Reading substitutions in a nanobody against a STAS/SEC14 protein

The target is a STAS/SEC14 domain-containing protein from Pontibacter.

Target sequence: MIIENPVLRLDYNPATDVLHVEWPDVKEYTVAEAEYAIESIVSTLRLYDIKYLLADTRKGVVEIPQERYKTIITNFAVSLVATRVRKLARVVPDLSLRAQAIQEVKQETQLKVEIQTFMNVEEATQWLTA

Starting nanobody: EVQLVESGGGLVQPGGSLRLSCAASGFTFSDYYMSWVRQAPGKGLEWVAVISDDGDYIDYVDSVKGRFTISRDNAKKSLYLQMNSLRAEDTAVYYCARLLPTFWGFPEIVVDVRGQGTLVTVSS

Here is the predicted structure of the unmutated complex.
Amino acid sequence: MIIENPVLRLDYNPATDVLHVEWPDVKEYTVAEAEYAIESIVSTLRLYDIKYLLADTRKGVVEIPQERYKTIITNFAVSLVATRVRKLARVVPDLSLRAQAIQEVKQETQLKVEIQTFMNVEEATQWLTA
Amino acid sequence: EVQLVESGGGLVQPGGSLRLSCAASGFTFSDYYMSWVRQAPGKGLEWVAVISDDGDYIDYVDSVKGRFTISRDNAKKSLYLQMNSLRAEDTAVYYCARLLPTFWGFPEIVVDVRGQGTLVTVSS
């Protein structure tokens, strides 16, 4: 089920309880668009009580001043704790960048979410639904 | 004052080569992951290549793998992109970009500073 959103693709499958989030190709996001995208992910997770999040982050570029970025990621981490998400799969081009960011957030927020990183959607989906 | 200044762009025929350079100043260059991102006419930004702070990790967008090589020289505070076997679709303004660590739900490439860009035109 495609959920209409002007800044990113949201595809929720109620049969598997997987929300597939994909950033579009070749897009420069404003700070406001990046904030809206993050808020949209959280609100969708809450609305449908979603357990499994697949975030395809391989594409897209976000340009954000460091101070606004720190605020946004802190708020997002806090908001995720308040959802029913149990597993988060990230699909990334390189594990080293993602692994560093995950470790920092996990220490700060004490997240109860199981997190794994993959280089393709197929392996991520298999892990989420296993 | 953080500055990134790109150079080395120009007009080249398909199959040709160019080497882009980026001079960094105003920050500790060796502490940051860096990227080349590009903007084709009428399109948004696309990341092209990324390199870790120590240069040990490198990745490319699929369309340039095997043709482009990113490198850095931390002593000279410089970032480079060697572009070989250029194609018309590589035509774009190329930007040197300083990266922040990514976070859940964000794209892998989070830019807090980029330069003014250097134009690469690949045409017969």
């Amino acid at each position: 089920m495609i959920i209409e959103n002007p800044v990113l693709r949201l595809d929720y499958n109620p049969a598997t309880d997987v929300l597939h989030v994909e950033w579009p190709d070749v897009k420069e996001y404003t700070v406001a668009e990046a904030e809206y995208a993050i808020e949209s992910i959280v609100s969708t997770l809450r609305l449908y009580d979603i357990k499994y999040l697949l975030a395809d982050t391989r594409k897209g570029v976000v340009e954000i001043p460091q101070e606004r970025y720190k605020t946004i990621i802190t708020n997002f981490a806090v908001s995720l704790v308040a959802t029913r998400v149990r597993k988060l799969a990230r699909v990334v081009p390189d594990l080293s960048l993602r692994a560093q960011a995950i470790q920092e957030v996990k220490q700060e927020t004490q997240l109860k979410v199981e997190i794994q990183t993959f280089m393709n959607v197929e392996e991520a989906t298999q892990w989420l639904t296993a | 004052e953080v500055q990134l200044v790109e150079s080395g762009g120009g007009l080249v025929q398909p199959g040709g080569s160019l080497r882009l350079s980026c001079a960094a100043s105003g920050f500790t260059f060796s502490d940051y992951y860096m990227s080349w991102v590009r903007q084709a006419p009428g399109k948004g930004l696309e990341w092209v290549a990324v390199i870790s702070d120590d240069g040990d990790y490198i990745d490319y967008v699929d369309s340039v793998k095997g043709r482009f090589t990113i490198s850095r020289d931390n002593a000279k505070k410089s970032l480079y992109l060697q572009m070989n076997s250029l194609r018309a679709e590589d035509t774009a303004v190329y930007y040197c970009a300083r990266l922040l660590p990514t976070f859940w739900g964000f794209p892998e490439i989070v830019v807090d500073v980029r330069g003014q860009g250097t134009l690469v035109t690949v045409s017969s």

All structures and binding outcomes here come from computation, not from experiment.

1. Q: What happens with valine in place of the binder's Phe106 and isoleucine in place of Val111? A: The pair is expected to hurt, so the starting design remains the incumbent, the best so far. Phe106, in the CDR3 loop, nestles among target Ile38, Val62, Ile64, Tyr69 and Ile72, a hydrophobic patch that valine hardly reaches. Ile111 preserves the backbone hydrogen bonds, making the missing ring the likelier cause.

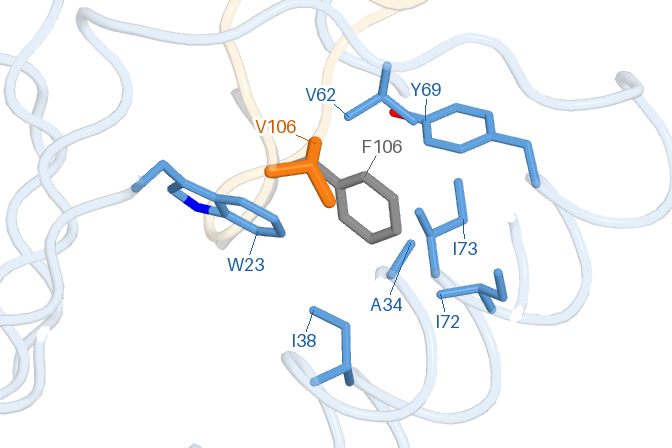
Valine (orange, new) in place of Phe106 (gray, old), with target residues including Ile38, Val62 and Tyr69 in blue. In every panel, a dashed line is a polar contact in that particular model; the text follows the consensus of the predictions, so the two can differ.

2. Q: What about asparagine in place of Thr102 and leucine in place of Asp112, both in CDR3? A: This is expected to hurt badly. Thr102 rests against target Arg98, while Asp112 only grazes target Ile64 and Gln66. The mutant cannot be placed reliably, and those modest contacts do not explain why.

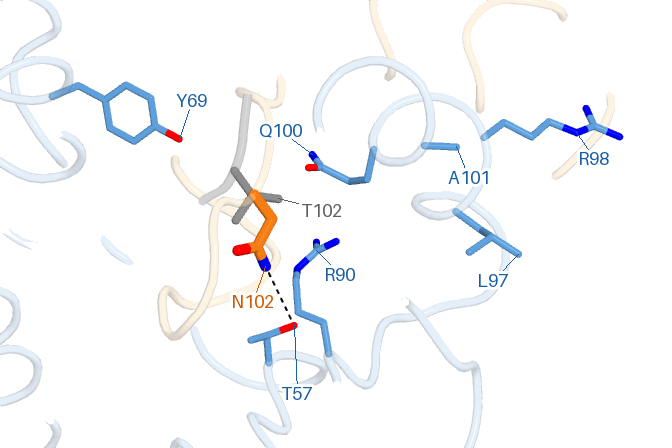
Asparagine in place of Thr102, near target Arg90, Arg98 and Gln100.

3. Q: How does CDR2 take asparagine in place of Tyr57 and methionine in place of Asp59? A: Together they are expected to help greatly, and this mutant becomes the incumbent. Position 57 moves from target Asp94 to Gln100. Where Asp59 skimmed target Pro93, methionine lies against Leu97 and Ile102. A greasy side chain plausibly suits these neighbours better than a charge, though neither substitution is tested alone.

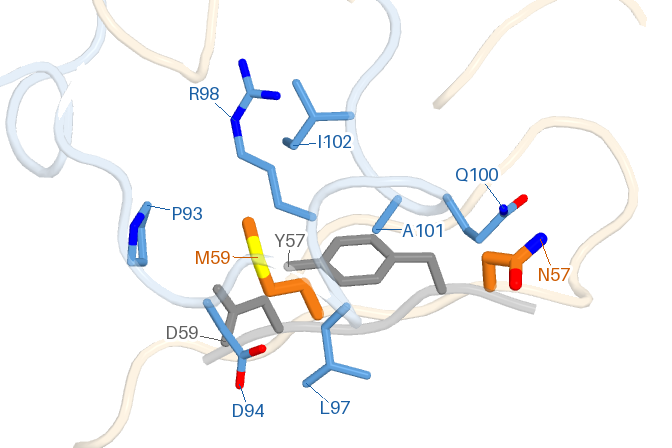
Asparagine in place of Tyr57 and methionine in place of Asp59, near target Asp94, Leu97, Gln100 and Ile102.

4. Q: What if the binder has phenylalanine in place of Tyr33, glycine in place of Trp104 and leucine in place of Pro107? A: The trio is expected to hurt severely. In the incumbent, Tyr33 hydrogen-bonds to target Gln100's backbone, Trp104 meets target Leu88, Arg90 and Ile115, and Pro107 sits against target Trp23. No dependable pose emerges to show which change matters most.

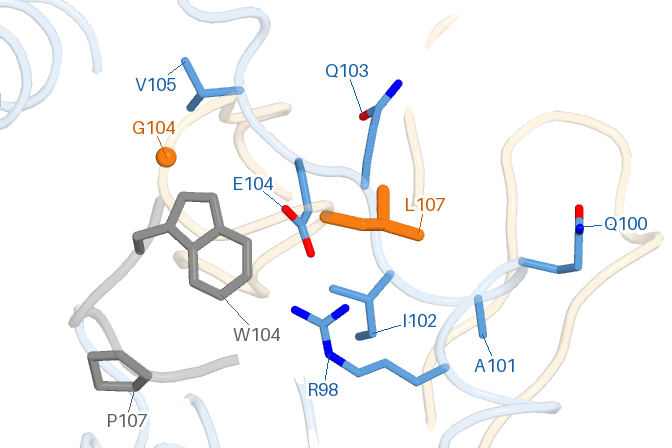
Leucine in place of Pro107 and glycine in place of Trp104, overlaid on the earlier pose with target Arg98 and Gln100 through Val105.

5. Q: How does the binder fare with tyrosine in place of Asn57 and glycine in place of both Trp104 and Glu108? A: These are expected to hurt a great deal. Tyr57 returns to target Asp94, but Gly104 gives up the tryptophan's packing. Gly108 bonds only through its backbone, losing glutamate's salt bridge to target Arg98 and its contact with Val92 and Pro93.

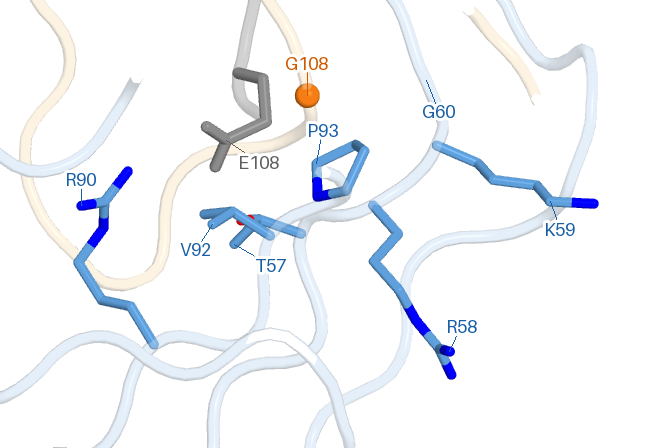
Glycine in place of Glu108, near target Thr57, Lys59, Val92 and Pro93.

6. Q: What do histidine in place of Thr102 and alanine in place of Pro107 do in CDR3? A: They are expected to hurt. Histidine trades threonine's backbone hydrogen bonds with target Gln103 and Val105 for a bond to target Arg90. Alanine keeps proline's neighbours but lacks its rigid ring. Either lost backbone pairing or a looser loop could be responsible.

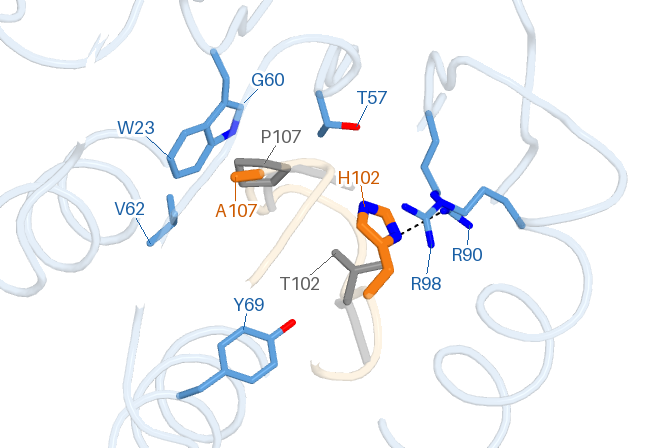
Alanine in place of Pro107 and histidine in place of Thr102, near target Trp23, Val62 and Arg90.

7. Q: And lysine in place of the binder's Thr102, with tryptophan in place of Phe106? A: The combination is expected to hurt considerably. Tryptophan retains phenylalanine's partners and adds target Ala34 and Val62. Lysine loses the backbone bonds to target Gln103 and Val105 and brings positive charge near target Arg90, which may be the larger problem.

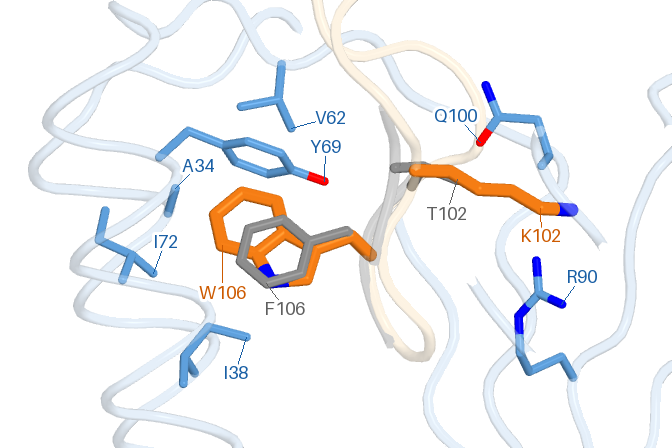
Tryptophan in place of Phe106 and lysine in place of Thr102, near target Ile38, Tyr69 and Arg90.

8. Q: What about glycine in place of both Trp104 and Glu108, leaving the binder's Asn57 alone? A: This too is expected to hurt badly, so the glycines are costly even without mutant 5's tyrosine. Packing against target Leu88 and Ile115 disappears, as does the salt bridge to target Arg98. Two extra glycines may also leave CDR3 too floppy.

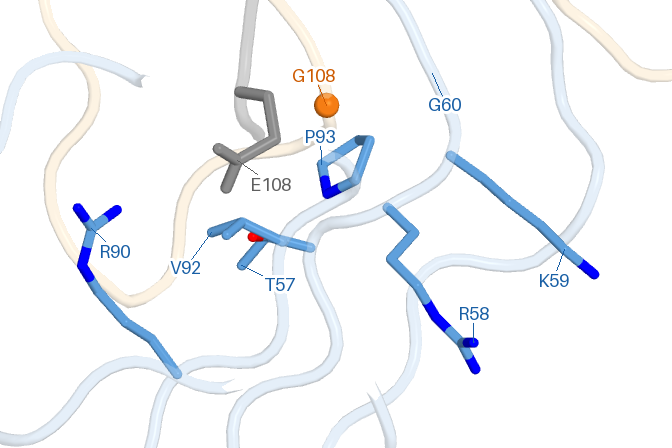
Glycine in place of Glu108, beside target Thr57 through Gly60.

9. Q: What follows from leucine in place of Tyr33 in CDR1 and asparagine in place of Val110 in CDR3? A: They are expected to hurt substantially. Leucine touches target Leu97 but loses tyrosine's hydrogen bond and its packing along target Ala101 to Gln103. Asn110 keeps target Val62 and drops Tyr69, suggesting that a polar amide fits this hydrophobic spot poorly.

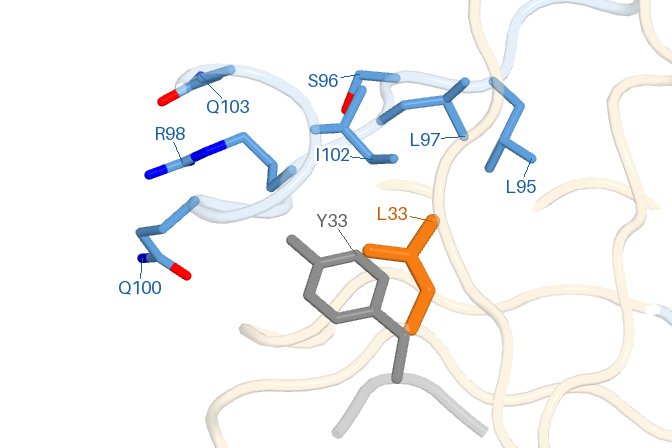
Leucine in place of Tyr33, near target Leu97, Gln100 and Ile102.

10. Q: How does CDR3 respond to lysine in place of Pro101 and phenylalanine in place of Glu108? A: The change is expected to hurt severely, leaving no trustworthy pose. Pro101 hydrogen-bonds through its backbone to target Tyr69, and Glu108 bonds to target Thr57. Losing proline's constraint or crowding in an aromatic ring might disrupt the loop.

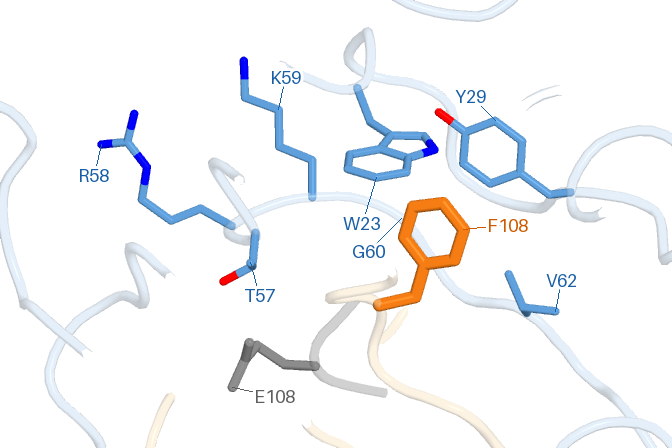
Phenylalanine in place of Glu108, near target Trp23, Thr57 and Gly60.

11. Q: What if CDR3 carries glycine in place of Trp104, proline in place of Glu108 and arginine in place of Ile109? A: This set is expected to help, and all three enter the new incumbent. Gly104 makes little contact, but Pro108 exchanges glutamate's polar bonds for packing against target Trp23, Thr57 and Gly60. Arg109 keeps isoleucine's contacts and adds hydrogen bonds to the backbone of target Thr57 and Gly60. The binder's Phe106 now sits among target Val21, Leu53, Phe76 and Leu88, perhaps using room the tryptophan vacates. No single substitution can take the credit.

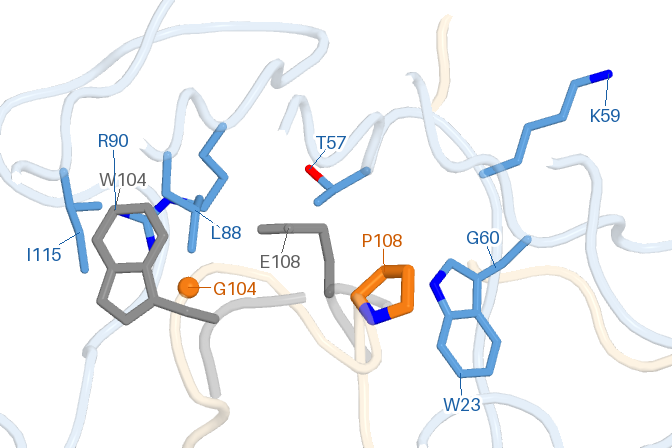
Proline in place of Glu108 and glycine in place of Trp104, near target Trp23, Thr57 and Leu88.

12. Q: What about isoleucine in place of the binder's Pro107 and serine in place of Arg109? A: These are expected to hurt greatly, and the mutant's position on the target is uncertain. Pro107 fits against target Trp23, Ile38 and Val62. Isoleucine may reshape that turn, while serine is probably too short to replace arginine's side-chain hydrogen bonds.

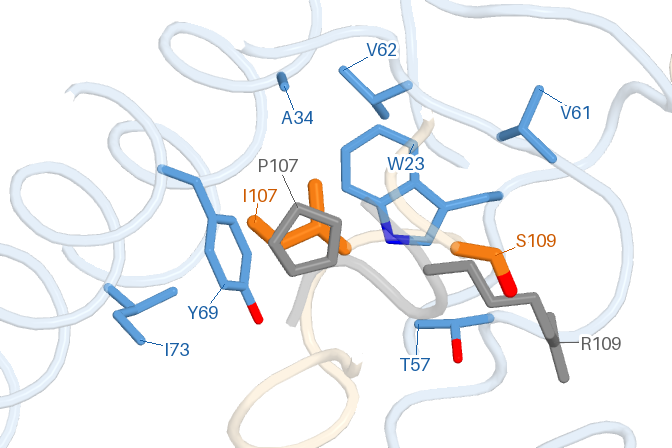
Isoleucine in place of Pro107 and serine in place of Arg109, near target Trp23, Thr57 and Val62.

13. Q: What comes of asparagine in place of Pro101, alanine in place of Gly105 and isoleucine in place of Val111 in CDR3? A: Together they are expected to hurt badly. Asn101 gains a hydrogen bond to target Glu104, Ala105 engages target Trp23 and Phe76, and Ile111 keeps valine's contacts. These local contacts do not explain the result, but the pose shifts, and the binder's Trp47 loses target Arg58 and Lys59.

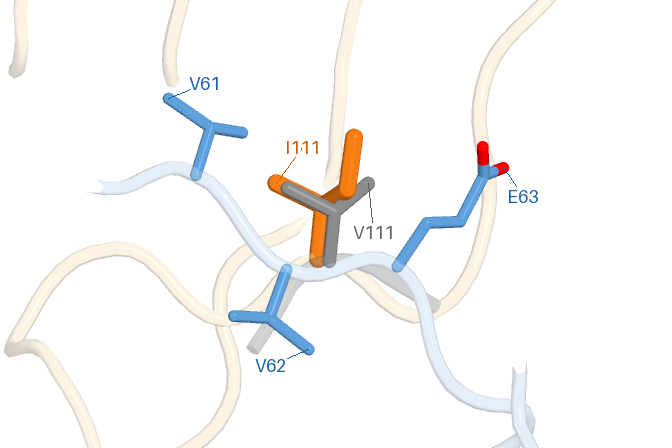
Isoleucine in place of Val111, beside target Val61, Val62 and Glu63.

14. Q: How does the binder handle glutamine in place of its own Arg98, glutamate in place of Phe103 and tyrosine in place of Asp112? A: The set is expected to hurt heavily, with no reliable pose. The original arginine and aspartate both lie by target Gln66, whereas Phe103 tucks among target Ile73, Phe76, Leu80 and Leu111. Putting a charge in that oily pocket is the leading suspect.

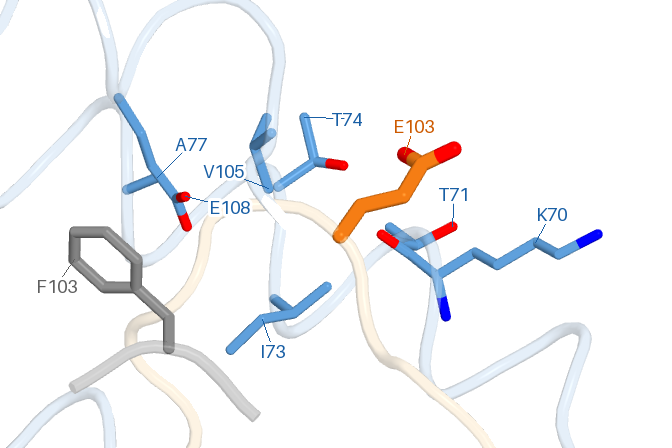
Glutamate in place of Phe103, overlaid on the earlier pose near target Ile73, Ala77 and Val105.

15. Q: What do threonine in place of Asn57 and aspartate in place of Met59 do in CDR2? A: They are expected to hurt a great deal. Threonine gains a hydrogen bond to target Asp94, but aspartate keeps only target Pro93, losing methionine's contact with Val92. As in mutant 3, the comparison suggests that position 59 prefers a hydrophobic side chain to an acid.

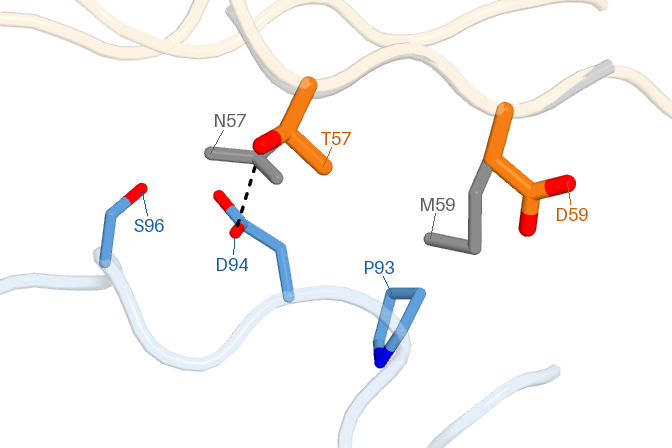
Aspartate in place of Met59 and threonine in place of Asn57, with the old binder overlaid on the new pose near target Pro93, Asp94 and Ser96.

The best predicted design is mutant 11, which carries Asn57, Met59, Gly104, Pro108 and Arg109. Relative to the start, these substitutions together are expected to help greatly.

Final sequence: EVQLVESGGGLVQPGGSLRLSCAASGFTFSDYYMSWVRQAPGKGLEWVAVISDDGDNIMYVDSVKGRFTISRDNAKKSLYLQMNSLRAEDTAVYYCARLLPTFGGFPPRVVDVRGQGTLVTVSS

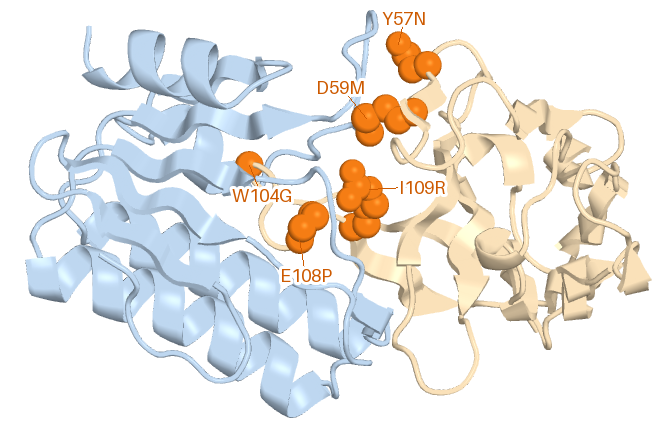
The whole final complex, with the target pale blue, the binder pale orange and side chains that differ from the start as orange spheres.

The predictions favor a CDR3 that fills this target's hydrophobic pockets with Phe103 and Phe106 and lays Pro107 and Pro108 against target Trp23. The binder's Arg109 and Val111 pair with the target backbone at Val62 and Ile64, while nonpolar Val110 covers target Tyr69. Outside CDR3, they favor aromatic Tyr33, hydrophobic Met59 alongside Asn57, and a framework whose Arg114 meets target Glu28 and Glu63, though that arginine is never varied.

They disfavor charge at binder positions 59 and 103, a small side chain at 106, and replacing Pro101, Thr102 or Pro107. Glycine at 104 is favored only in the company of Pro108 and Arg109. Since every mutant combines substitutions, these preferences are inferences about residues working together.